Sequence variants of a nanobody against a Leptospira CheW-like protein

The target is a CheW-like protein from Leptospira: MKEGGSIKQLLSFTLAGELYGIALEGCKEVDHNKTILKVPHSPEHVLGIVNLRGDVVTILNLMALFGRDWKFSENKSSLIRLKGKKESFAILADSISDIVEIPEENLEPCPSHLNEKESKFIDHISIIKNETIIIVNQQELLRIADE

The starting binder is a nanobody, numbered sequentially rather than by an antibody scheme: EVQLVESGGGVVQPGGSLRLSCAASGFTDRLYRMYWYRQAAGIERELIASISVNSFPNYVKSVKGRFTISRDNSENTMYLQMNSLRAEDTGLYYCAKLKYVNLDSPAPPAEEIDYWGQGTLVTVSS

All structures and effects on binding here are computed, and none has been tested by experiment.

Trial 1 is D104M. Asp104, in the binder's CDR3 loop, forms a salt bridge with target Lys83 and a backbone hydrogen bond with target Lys28, and rests against both. Does methionine enhance modeled binding?

Prediction: No, it reduces binding greatly, and no reliable pose emerges. The likely cost is the loss of a negative charge beside two lysines.

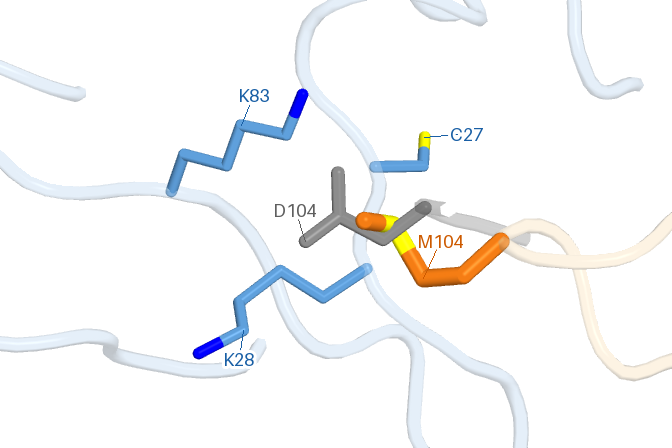
D104M near target Lys28 and Lys83, with the old side chain gray, the new one orange and target residues blue. Each close-up shows one of several predicted models, with close polar atoms joined by dashes; only those that persist from model to model count as bonds in the text.

Trial 2 is N54Y, in CDR2, where Asn54 hydrogen-bonds to the backbone of target Ile99. Could tyrosine boost predicted binding?

Prediction: No, it likely reduces binding. The binder's placement becomes uncertain, perhaps because the large ring fits this spot poorly.

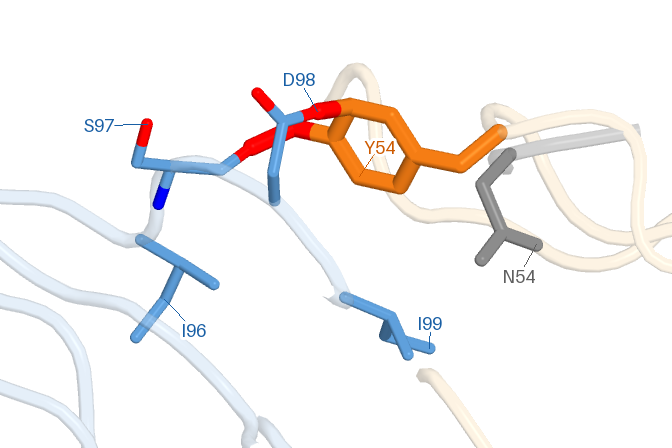
N54Y beside target residues Ile96 through Ile99.

Trial 3 is Y100W. Tyr100, in CDR3, lies against target Glu29 and Arg53. Would you expect tryptophan to help the binder engage?

Prediction: No, it should hinder engagement. There is no dependable pose to inspect, but the double ring may be too broad for the space tyrosine fills.

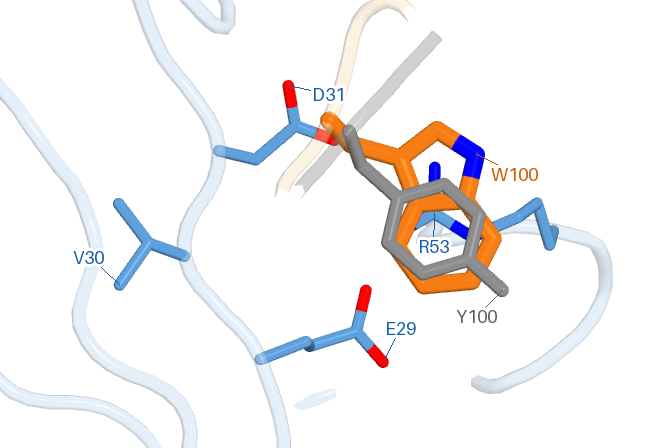
Y100W with target Glu29, Asp31 and Arg53.

Trial 4 pairs N54L with V101I. Binder Asn54 bonds to the backbone of target Ile99, while Val101 in CDR3 touches target Val30 and shares a backbone hydrogen bond with it. Do these edits push computed affinity up or down?

Prediction: Up, making this the best design so far, and both edits carry forward. Leu54 trades the hydrogen bond for packing against target Ile99, Ile101 keeps valine's contacts, and binder Arg30 gains a salt bridge with target Asp98. Extra nonpolar contact may help, but neither edit can be credited alone.

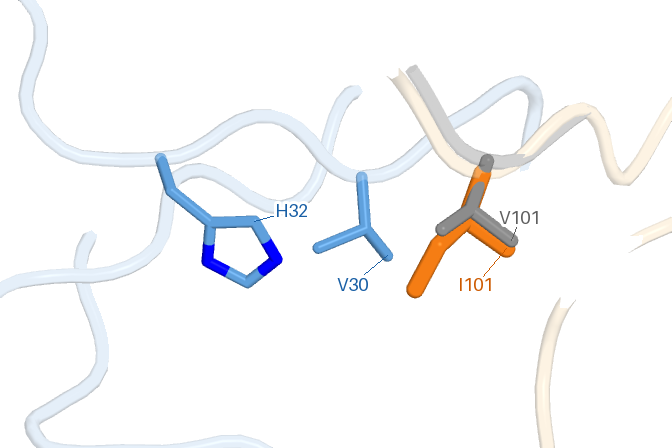
V101I with target Val30 and His32.

Trial 5 is L103H. Leu103, in CDR3, nestles against target Leu24, Cys27 and Glu29, and its backbone hydrogen-bonds to that of target Lys28. Does histidine enhance modeled binding?

Prediction: No, it reduces binding sharply, leaving no trustworthy pose. A polar ring probably suits the greasy patch at target Leu24 and Cys27 poorly.

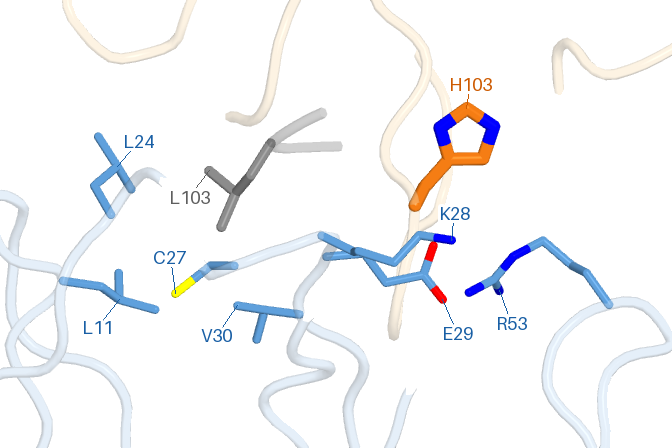
L103H laid onto the earlier design's pose, with target Leu24, Cys27, Lys28 and Glu29.

Trial 6 combines Y100H and D104W. Binder Tyr100 touches target Glu29 and Arg53, and binder Asp104 holds target Lys28 and Lys83. Could the pair boost predicted binding?

Prediction: No, it likely reduces binding a great deal, and the complex cannot be placed with confidence. One edit shrinks a ring and the other replaces a charge with bulk, but their effects cannot be separated here.

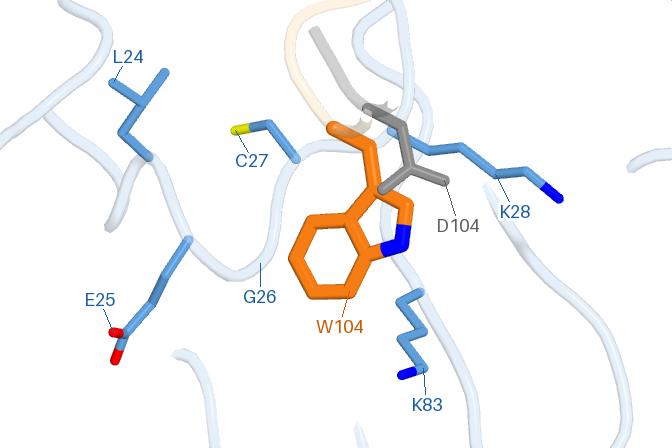
D104W with target Leu24 through Lys28, and Lys83.

Trial 7 is D104S, putting a small polar residue where the binder's aspartate meets target Lys28 and Lys83. Would you expect it to help engagement?

Prediction: No, it should hinder engagement severely, and no convincing pose appears. Serine can hydrogen-bond but cannot form a salt bridge, which suggests that polarity alone is not enough.

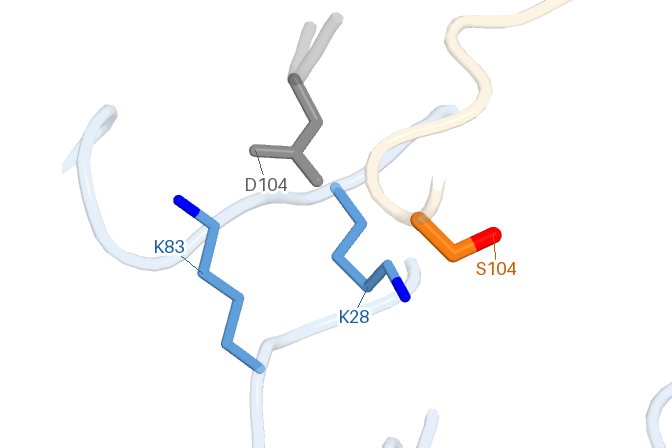
D104S laid onto the earlier design's pose, with target Lys28 and Lys83.

Trial 8 is L103F, enlarging the binder side chain that sits against target Leu24, Cys27 and Glu29. Does computed affinity move up or down?

Prediction: Neither direction, it seems, so leucine stays. Phe103 keeps the old contacts and also presses on target Leu11, Lys28 and Val30, but binder Asp104 loses its backbone hydrogen bond to target Lys28. The gain and the loss may cancel.

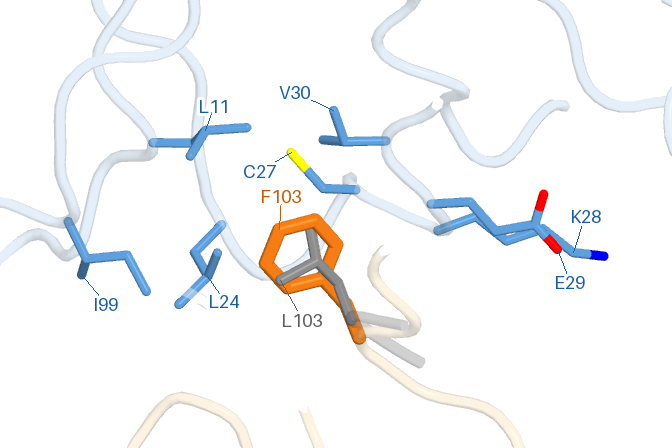
L103F among target Leu11, Leu24 and Cys27 through Val30.

Trial 9 is Y100N, exchanging the binder ring that lies on target Glu29 and Arg53 for a short amide. Does this variant enhance modeled binding?

Prediction: No, it reduces binding greatly. The pose is unreliable, but asparagine plausibly offers too little surface to those long target side chains.

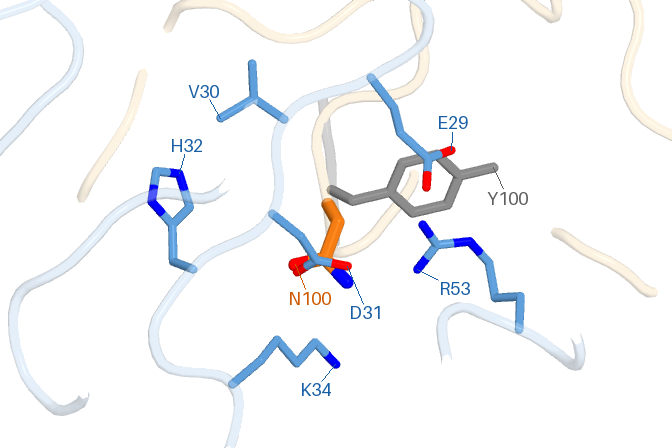
Y100N laid onto the earlier design's pose, with target Glu29, Asp31 and Arg53.

Trial 10 is I101L. Binder Ile101 meets target Val30 through both packing and a backbone hydrogen bond. Could its isomer boost predicted binding?

Prediction: No, it likely reduces binding steeply, with no credible pose. Valine and isoleucine both branch at the beta carbon, which favors an extended backbone. Leucine branches farther out and may support the pairing with the target strand less well.

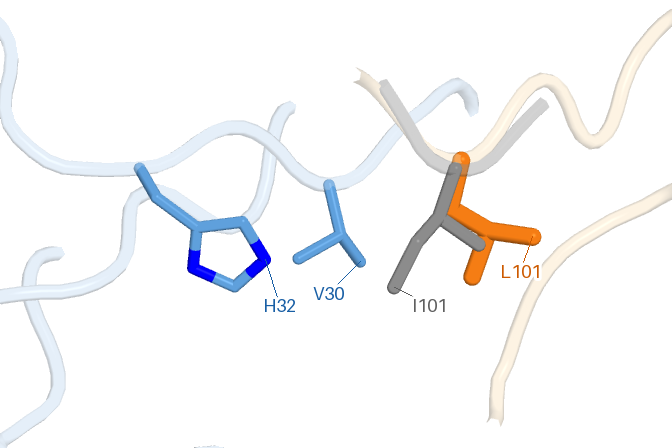
I101L with target Val30 and His32.

Trial 11 is P108V, at a CDR3 proline that makes no lasting contact with the target. Would you expect valine to help the binder engage?

Prediction: Yes, it should help, and the edit joins the best design so far. Val108 has no lasting contact either, but binder Asp29 now touches target His32, and binder Tyr100 reaches target Asp31. Releasing proline's backbone constraint may let the loop settle differently.

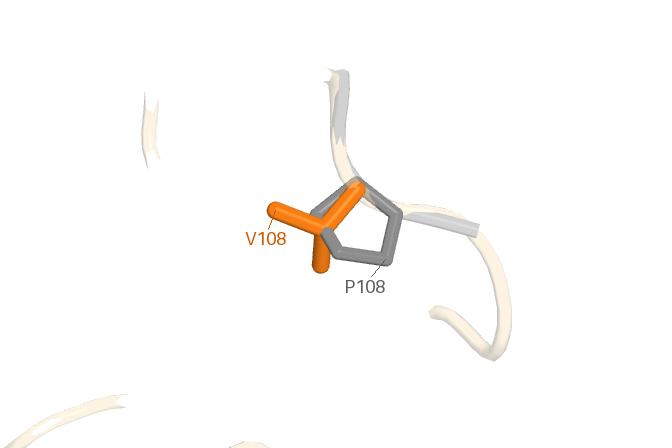
P108V, with no target residue near enough to draw.

Trial 12 is D104R. Binder Asp104 still lies against target Lys28 and Lys83 and forms its salt bridge with the latter. Does arginine send computed affinity up or down?

Prediction: Down, by a long way, and the binder finds no settled pose. A positive charge is probably repelled by the lysines. Like the other replacements tried here, it also removes the carboxylate.

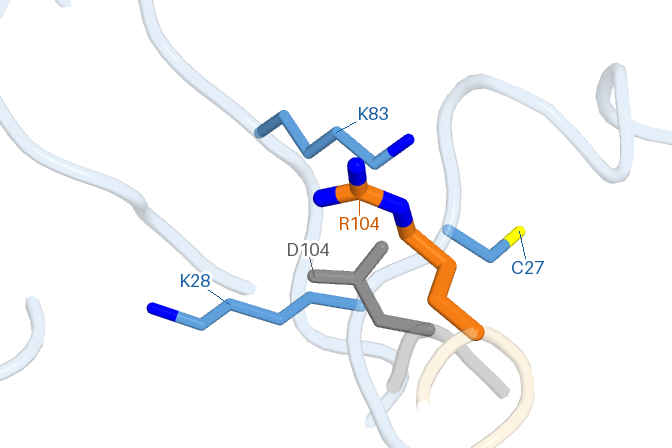
D104R with target Cys27, Lys28 and Lys83.

Trial 13 is F56S. Phe56, in CDR2, has no consistent contact with the target. Does serine enhance modeled binding?

Prediction: Yes, it enhances binding, and the edit is kept. Ser56 makes no consistent contact either, so the contacts do not explain the gain.

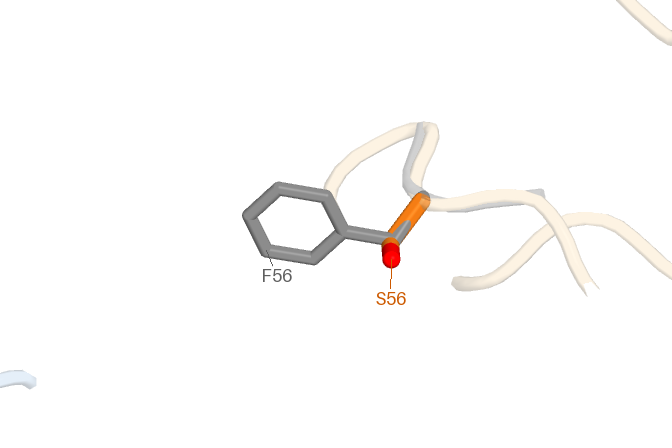
F56S, with no target residue close enough to show.

Trial 14 is D29F. Asp29, in the binder's CDR1, touches target His32 and hydrogen-bonds to it. Could phenylalanine boost predicted binding?

Prediction: Yes, it likely boosts binding, and this becomes the best design so far. Phe29 itself holds no steady contact. Binder Leu54 shifts from target Ile99 to Leu24, binder Leu103 leaves target Glu29, and binder Lys99 comes near the like-charged target Lys34. The binder may sit a little differently, but these changes give no clear reason for the improvement.

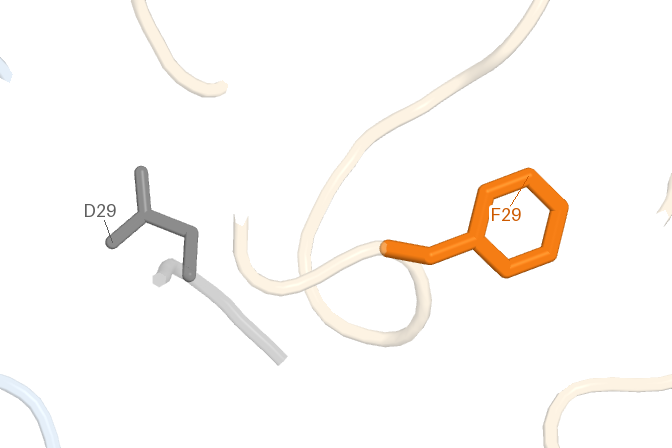
D29F with the old binder laid onto the new pose and no target residue near enough to draw.

Trial 15 is L31D. Leu31, in CDR1, now rests on target Asp98 and Ile99. Would you expect aspartate to help engagement?

Prediction: No, it should hinder engagement badly. Binder Asp31 keeps no steady contact, although binder Leu103 regains target Glu29 and binder Lys99 moves away from target Lys34. Lost nonpolar packing and repulsion from target Asp98 are plausible causes.

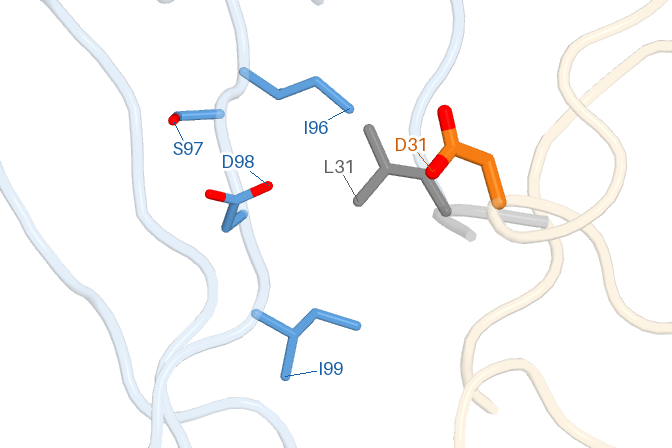
L31D beside target residues Ile96 through Ile99.

Trial 16 is Y100E. Binder Tyr100 now spans target Glu29, Asp31 and Arg53. In your opinion, does glutamate push computed affinity up or down?

Prediction: Far down. Glu100 forms a salt bridge with target Arg53 and touches both it and target Asp31, while binder Lys99 no longer crowds target Lys34. Yet the new carboxylate sits close to target Glu29 and Asp31, and that repulsion, together with the lost ring, probably outweighs the bridge.

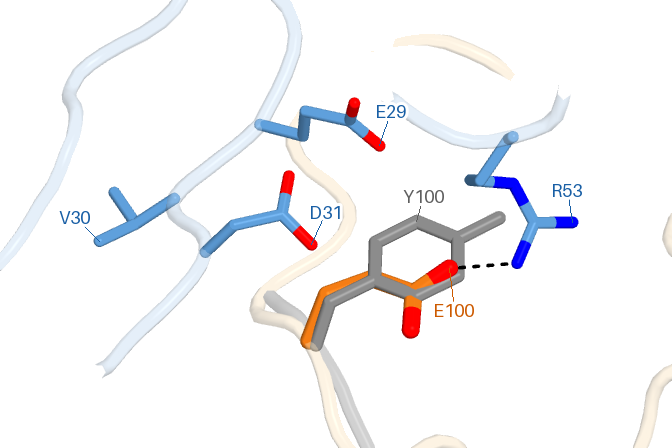
Y100E with target Glu29, Asp31 and Arg53.

The best design overall comes from trial 14. It carries D29F, N54L, F56S, V101I and P108V, and is predicted to bind far better than the start: EVQLVESGGGVVQPGGSLRLSCAASGFTFRLYRMYWYRQAAGIERELIASISVLSSPNYVKSVKGRFTISRDNSENTMYLQMNSLRAEDTGLYYCAKLKYINLDSPAVPAEEIDYWGQGTLVTVSS

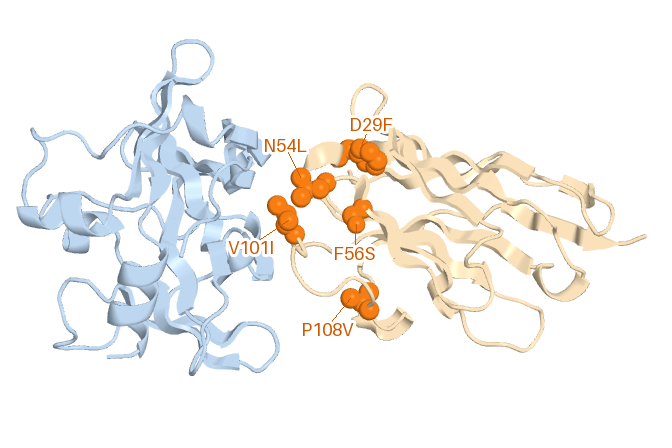
The final complex, with the target pale blue, the binder pale orange and side chains that differ from the start as orange spheres.

So what does this target want from a binder? The predictions favor a CDR3 that pairs its backbone with the target strand at Lys28 and Val30. Along that loop, they favor tyrosine at 100 across target Glu29, Asp31 and Arg53, and a beta-branched nonpolar residue at 101. Binder position 103 does best with a hydrophobic side chain against target Leu24 and Cys27, leucine and phenylalanine faring about equally. At 104 they favor aspartate, which in the final model forms salt bridges with both target Lys28 and Lys83.

The other loops support this core. Binder Arg30 pairs with target Asp98, binder Leu31 and Val53 cover target Ile99, binder Tyr32 hydrogen-bonds to target His32, and binder Leu54 meets target Gln9 and Leu24. The predictions also favor Phe29, Ser56 and Val108 in the binder, though none steadily touches the target.

The changes to avoid in the binder, by these predictions, are removing the negative charge at 104, replacing the tyrosine at 100, and placing leucine at 101, histidine at 103, tyrosine at 54 or aspartate at 31.